Q: What surface does the binder cover on this target, a universal stress protein from Halovivax?

Target sequence: MYEHLLVPTDGSETSTRAAEHAIALARSLDATVHALSVIEGSGQMQRDQLRNDPEAEARDAVEAVERAATAEDVPVTTTLAEGAPADAIHDRVATADADLIVMGTDNRTGVGRVLNPSVAEDVQEHSSIPVLTIPNPGE

Starting binder: LTEEEEYYKALYRNYMRQRARFARMSPSASPSERRRALRNLEKLYSLLNYIAPLFEQEGAGRRRRRRRRRRRRRRRR

Co-folded model of the target and the binder:
Amino acid sequence: MYEHLLVPTDGSETSTRAAEHAIALARSLDATVHALSVIEGSGQMQRDQLRNDPEAEARDAVEAVERAATAEDVPVTTTLAEGAPADAIHDRVATADADLIVMGTDNRTGVGRVLNPSVAEDVQEHSSIPVLTIPNPGE
Amino acid sequence: LTEEEEYYKALYRNYMRQRARFARMSPSASPSERRRALRNLEKLYSLLNYIAPLFEQEGAGRRRRRRRRRRRRRRRR
């Protein structure tokens, strides 16, 4: 049915919960999870003096998914990409041969900094494969 | 009823939102883009139907959590 689930994550509660559900689904489907975090161009020039490290944050995000997937015996890969989130997601669909995108979004709460509702909308509109959106548990 | 059933209902609601977006799809979208979007919706609906029985078995679903009924058979030895 599905073999390769692409899981974009930015470390937010919304994306972390989406990854948890993707892992559970992958286990049921005997699929592999492909975690992707996108290093967006930093709007943090002013905050660089505070140890802000966008690459480290993106790495932490995919490593958290990797740990969670490994704990459930679900095969997992991790990838960091730079640039526009929607483009990076579509590029990774092709390189991972993904057949499902699992991502979080909710128009009420839980907006991730990188995976905001605009990105999720763009991904859903232009994706070559289905996009399963995971509801935010906030209500 | 259960946390998992409420979650499934929310997943289905998200699917319905995507279906509504398809109904409002740009007039400039090509026939192939429309066909792809429709196929994606059909696949997503089928996936939701695959997930739904897991919630129906909630009364007996305790077995499913500790069961790896797929031929993944745990051979940790």
């Amino acid at each position: 049915m599905y073999e390769h689930l692409l899981v974009p994550t930015d470390g937010s509660e919304t994306s972390t919960r989406a990854a948890e559900h993707a892992i559970a689904l992958a286990r049921s489907l005997d699929a592999t999870v492909h975690a992707l975090s996108v290093i967006e161009g930093s709007g943090q020039m002013q905050r660089d003096q505070l140890r802000n490290d966008p690459e480290a944050e993106a790495r932490d995000a995919v490593e958290a998914v990797e740990r969670a997937a490994t704990a459930e015996d679900v095969p997992v890969t991790t990838t960091l990409a730079e640039g526009a989130p929607a483009d990076a997601i579509h590029d990774r669909v092709a390189t991972a041969d993904a057949d499902l995108i699992v991502m979080g979004t909710d128009n009420r709460t839980g907006v991730g900094r990188v995976l905001n509702p605009s990105v999720a909308e763009d991904v859903q509109e232009h994706s070559s494969i289905p996009v399963l959106t995971i509801p935010n548990p906030g209500e | 009823l259960t946390e998992e059933e409420e979650y499934y209902k929310a997943l289905y609601r998200n699917y319905m939102r995507q279906r509504a977006r398809f109904a409002r799809m740009s007039p400039s979208a090509s026939p192939s883009e429309r066909r792809r979007a429709l196929r994606n919706l059909e696949k997503l609906y089928s996936l939701l139907n695959y997930i739904a029985p897991l919630f129906e078995q909630e009364g007996a679903g305790r077995r499913r959590r500790r069961r790896r009924r797929r031929r993944r058979r745990r051979r940790r030895r």

A: It covers a largely hydrophobic patch formed by a helix, neighboring strands and loops. The binder's first helix lies by target H21 and the stretch from V131 to P135. Its second runs from the target loop at S127 to P130 toward Y2, L25, L29 and L100. All structures and binding effects here are computed, and none has been checked by experiment.

Q: What happens with K to R at position 43?

A: Predicted binding is sharply reduced. In the binder's second helix, K43 rests against target P130 and hydrogen-bonds through its backbone to target Y2. The variant has no reliable placement on the target. Arginine keeps the charge, so its broader tip may be the difficulty.

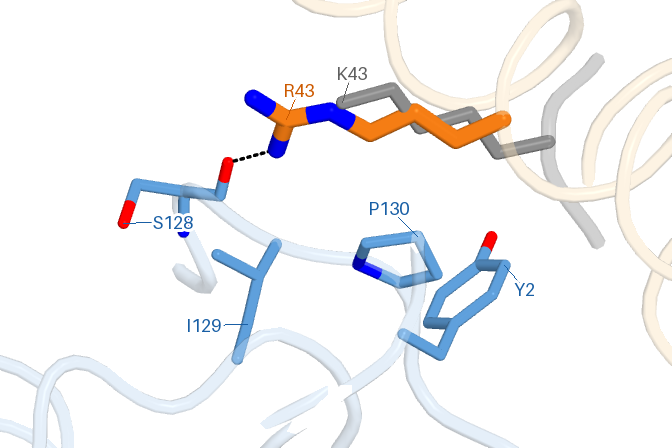
K to R at position 43 near target Y2 and P130, with the old side chain gray, the new one orange and target residues blue. Each close-up shows one of several predicted models, with close polar atoms joined by dashes; the discussion ignores those that don't recur across predictions.

Q: And Y to N at position 7?

A: Again, predicted binding is greatly reduced. Y7, in the binder's first helix, hydrogen-bonds to target H21 and lies against H21, I134 and P135. Asparagine probably cannot cover the same surface, and no dependable binding position emerges.

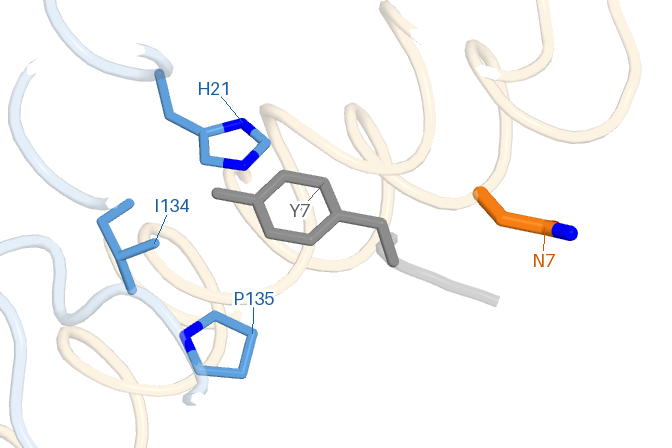
Y to N at position 7, laid onto the earlier pose, with target H21, I134 and P135.

Q: What about R to K at position 70?

A: Predicted binding is essentially unchanged. This position is in the binder's third helix, where neither side chain makes lasting contact with the target. The starting design remains the current lead.

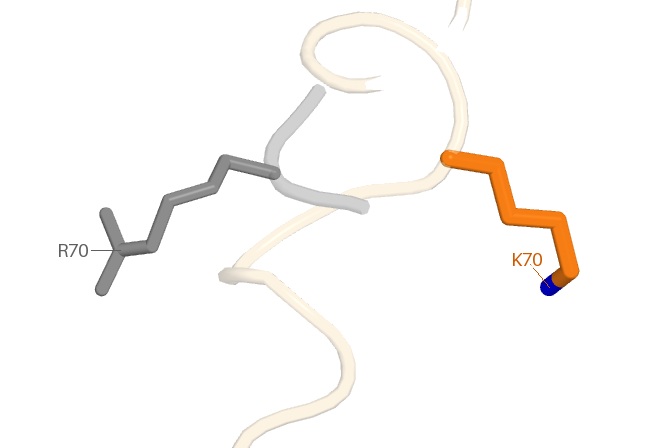
R to K at position 70, with no target residue close enough to draw.

Q: How does N to I at position 40 fare?

A: It leaves predicted binding much reduced. From the second helix, binder N40 hydrogen-bonds to the backbone of target S127 and I129 and nestles against I129 and P130. Isoleucine's side chain cannot make those bonds, which may be why the variant finds no settled position.

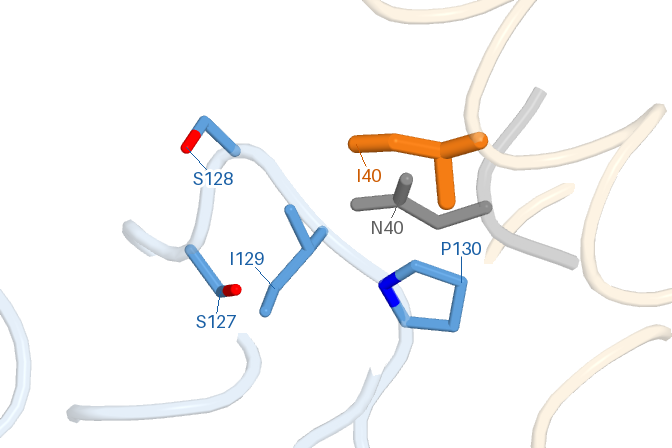
N to I at position 40, with the target loop from S127 to P130.

Q: Suppose N to S at position 14 comes with R to L at position 70?

A: Predicted binding is reduced. Binder N14, in the first helix, hydrogen-bonds to the backbone and side chain of target T133. Serine keeps these bonds and touches target L132, but the binder shifts. Its R17 gains a bond to T133, while its Y7 and A10 leave target P135 and its Q18 leaves target Q124. Position 70 stays off the interface, which points toward the serine without proving it responsible.

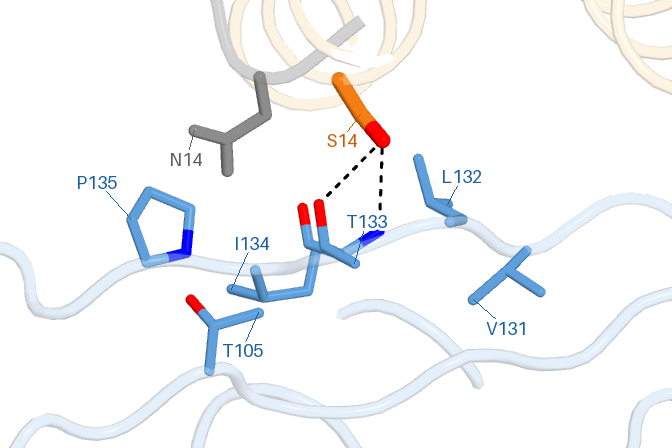
N to S at position 14, with target L132, T133 and P135.

Q: What about A to D at position 10 with L to V at position 54?

A: The pair gives greatly reduced predicted binding. Binder A10 sits against target P135, and L54, in the second helix, only grazes target S28. The variant cannot be placed with confidence. A charge beside the nonpolar proline could be costly in this arrangement, but the mutations' effects cannot be separated.

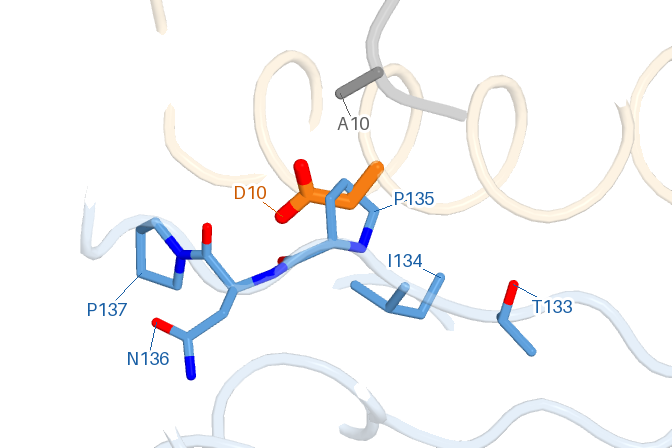
A to D at position 10, laid onto the earlier pose, near target I134 and P135.

Q: And A to H at position 10 with N to E at position 14?

A: Predicted binding is strongly reduced, and the placement is again uncertain. Histidine adds bulk where alanine meets target P135, while glutamate lacks the amide hydrogens that asparagine can offer target T133. Either change could be responsible.

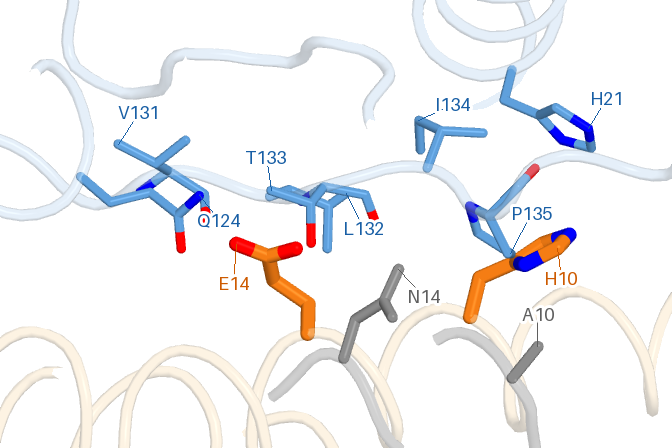
A to H at position 10 and N to E at position 14, laid onto the earlier pose, with target H21, T133 and P135.

Q: What does A to R at position 37 do?

A: Predicted binding is improved. Binder A37, in the second helix, has no lasting target contact, whereas arginine reaches target E125 and lies against it. Neighboring binder R36 trades its contact with target S128 for one with H126. The added reach and a positive charge near glutamate plausibly help, although no salt bridge appears. This variant becomes the current lead.

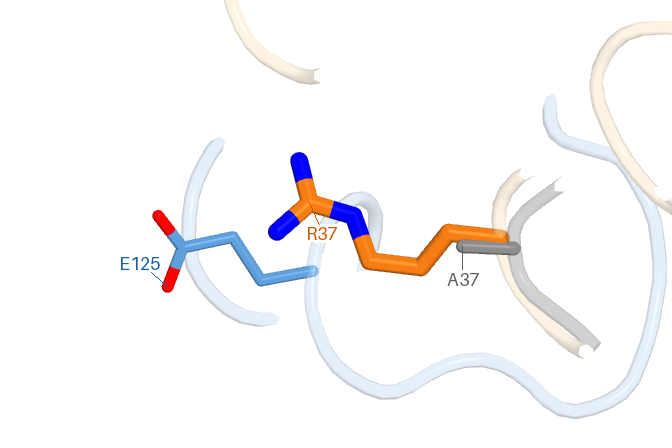
A to R at position 37, with target E125.

Q: On that background, what about N to K at position 14 with K to V at position 43?

A: Predicted binding is heavily reduced. The current lead's contacts with target T133, Y2 and P130 give way to an unreliable placement. Lysine may be too long beside T133, and valine too short to rest on P130, but the pair does not separate these possibilities.

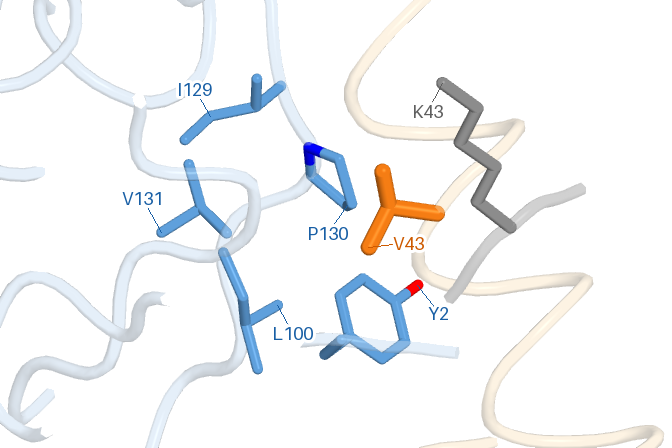
K to V at position 43, laid onto the earlier pose, with target Y2, L100 and P130.

Q: What if N to S at position 14 is the only mutation?

A: On its own, it gives reduced predicted binding. Like asparagine, serine touches target T133 and bonds to its backbone, and it also bonds to its side chain. But the binder shifts: its Y7 gains contact with target E20 and A24 while losing the hydrogen bond to H21, and its A10 moves from target P135 to H21. Binder Q18 also leaves target Q124. The shorter side chain seems to favor a position that the rest of this helix exploits less well.

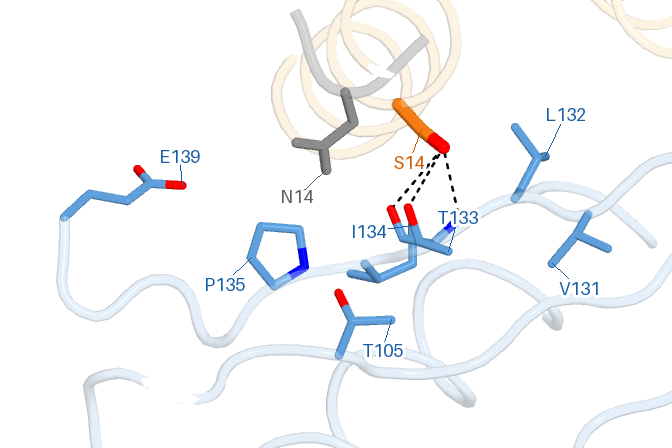
N to S at position 14, with target T133 and its neighbors L132 and I134.

Q: How about E to K at position 33 with R to Y at position 36?

A: The result is much reduced predicted binding. In the second helix, binder K33 reaches target E121, where E33 has no lasting contact. However, R36 hydrogen-bonds to the backbone of target E125 and S127 and touches H126, while tyrosine merely leans on E125. The binder shifts, weakening its first helix's hold on target H21, P135 and Q124. Losing the arginine's bonds is a likely cause, though it is not isolated.

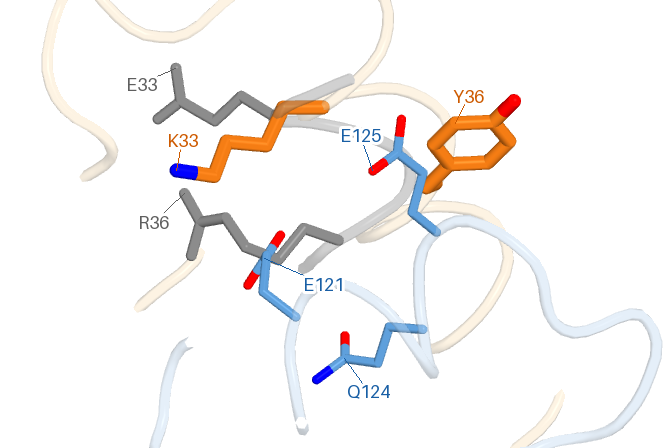
E to K at position 33 and R to Y at position 36, with target E121, Q124 and E125.

Q: And R to S at position 36 with N to L at position 40?

A: Predicted binding is severely reduced, with no trustworthy placement. Both original side chains hydrogen-bond to the target backbone between E125 and I129. Serine is probably too short to replace arginine, and leucine has no polar group. This fits the earlier results at both positions without apportioning the loss.

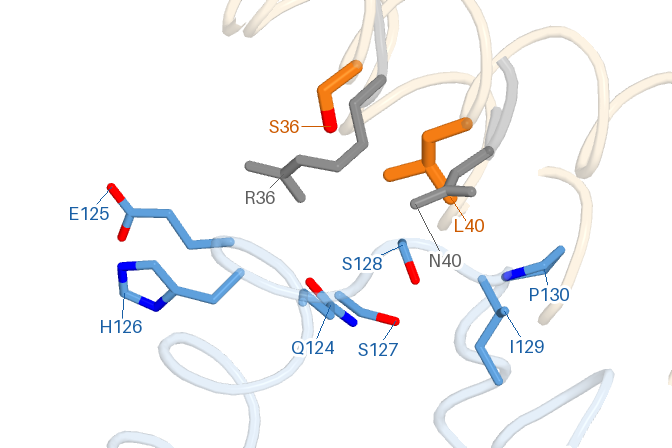
R to S at position 36 and N to L at position 40, with target E125 through P130.

Q: What comes of Y to L at position 7?

A: Predicted binding is greatly reduced. Leucine touches target H21, A24 and L25 but cannot make tyrosine's hydrogen bond to H21. The binder shifts, and its A10, Q18 and R37 lose contact with target P135, Q124 and E125, respectively. Since asparagine also fares poorly here, the large aromatic ring seems important.

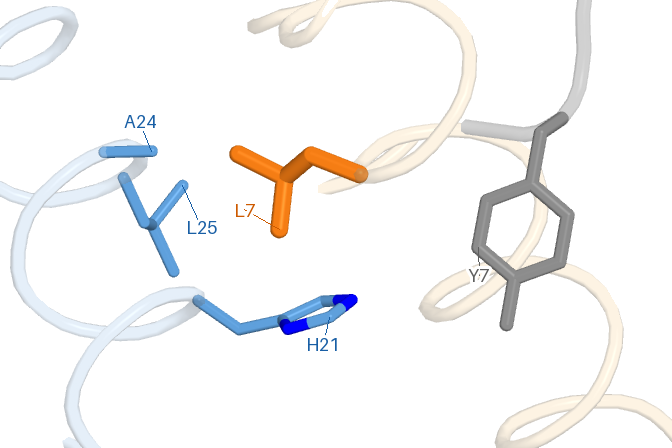
Y to L at position 7, with target H21, A24 and L25.

Q: What about A to D at position 10 with N to S at position 14?

A: Together they give improved predicted binding, and this variant becomes the current lead. The binder shifts, and instead of meeting target P135, position 10 forms a salt bridge with target R17 and a hydrogen bond with target H21. Binder S14 keeps bonding to target T133 and adds contact with L132, while the binder's own R17 reaches the T133 backbone. Binder Y7 loses its bond to H21 but gains contact with target E20 and A24, and binder R37 leaves target E125.

Serine alone reduces predicted binding, so aspartate makes the difference on this background. Yet aspartate fares poorly in the earlier variant with N14, V54 and A37. A reasonable inference is that serine permits the shift that brings aspartate to its partners.

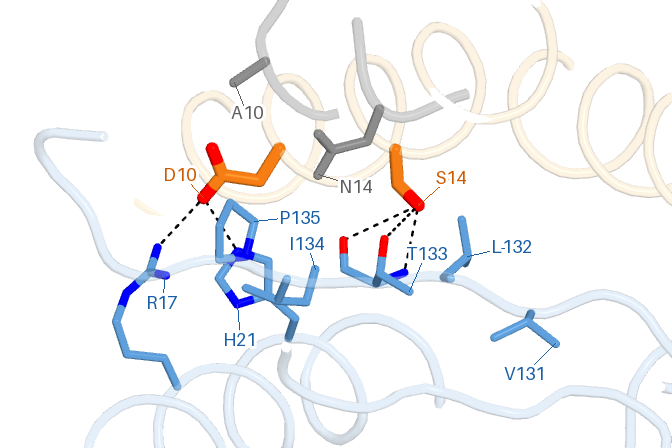
A to D at position 10 and N to S at position 14, with target R17, H21, L132 and T133.

Q: How does Y to M at position 50 compare?

A: Predicted binding is reduced. Binder Y50, in the second helix, rests against target L29, whereas methionine only brushes L29 and Y2. A flat ring probably covers this hydrophobic spot better than a thin, flexible chain.

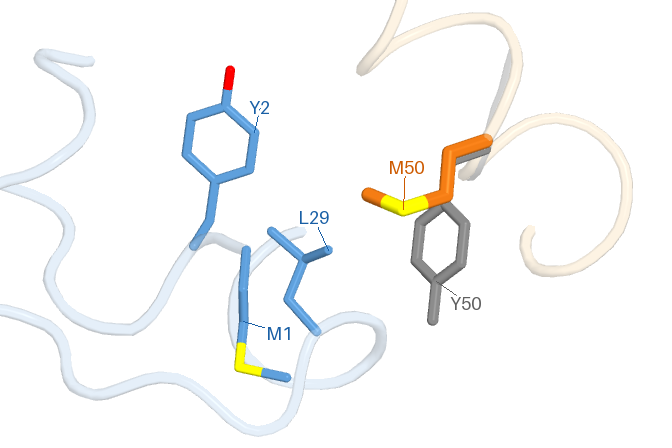
Y to M at position 50, with target M1, Y2 and L29.

Q: And E to Q at position 4?

A: Predicted binding stays about the same, so the mutation is not kept. Near the start of the first helix, binder E4 forms a salt bridge with target R27, while glutamine just skims target A24. The bridge apparently adds little, perhaps because it lies at the edge of the interface.

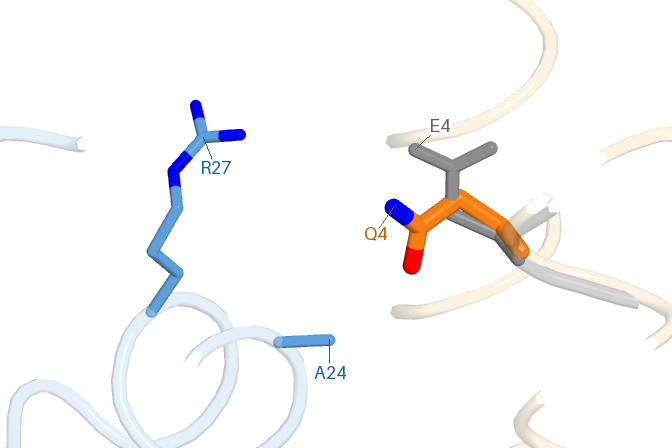
E to Q at position 4, with target A24 and R27.

Q: Which design is best overall?

A: It is the variant carrying A to D at position 10, N to S at position 14 and A to R at position 37. Its predicted binding is greatly improved over the start, and its interface is modeled with confidence.

Final binder: LTEEEEYYKDLYRSYMRQRARFARMSPSASPSERRRRLRNLEKLYSLLNYIAPLFEQEGAGRRRRRRRRRRRRRRRR

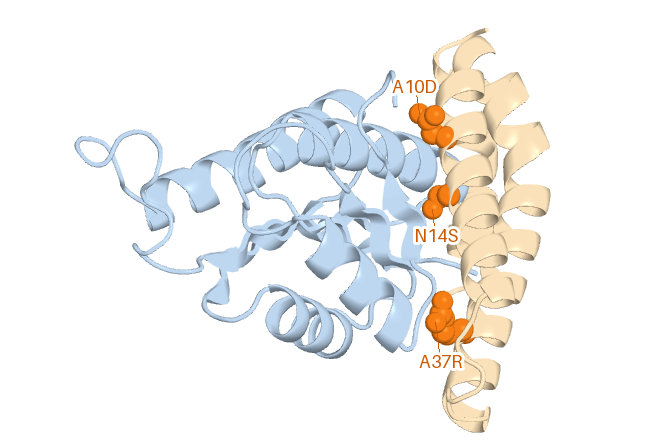
The final complex, with the target pale blue, the binder pale orange and side chains that differ from the start as orange spheres.

Q: What does this target want from a binder?

A: On the binder's first helix, the predictions favor tyrosine at position 7 against the target helix, and aspartate at 10 facing target R17 and H21, paired with a small serine at 14 bonding to target T133. On the second, they favor R36 and N40 bonding to the target's backbone, K43 against target P130, and an aromatic ring at 50 against target L29. Arginine at 37 helps when introduced, though its direct contact does not persist. Binder L11, L44, L47, I51 and F55 cover the hydrophobic patch, but their importance is not tested individually.

Conservative changes at binder positions 4 and 70 make little predicted difference. The predictions argue against smaller side chains at 7, nonpolar ones at 40, arginine at 43, giving up R36, and taking serine at 14 without its partner aspartate at 10.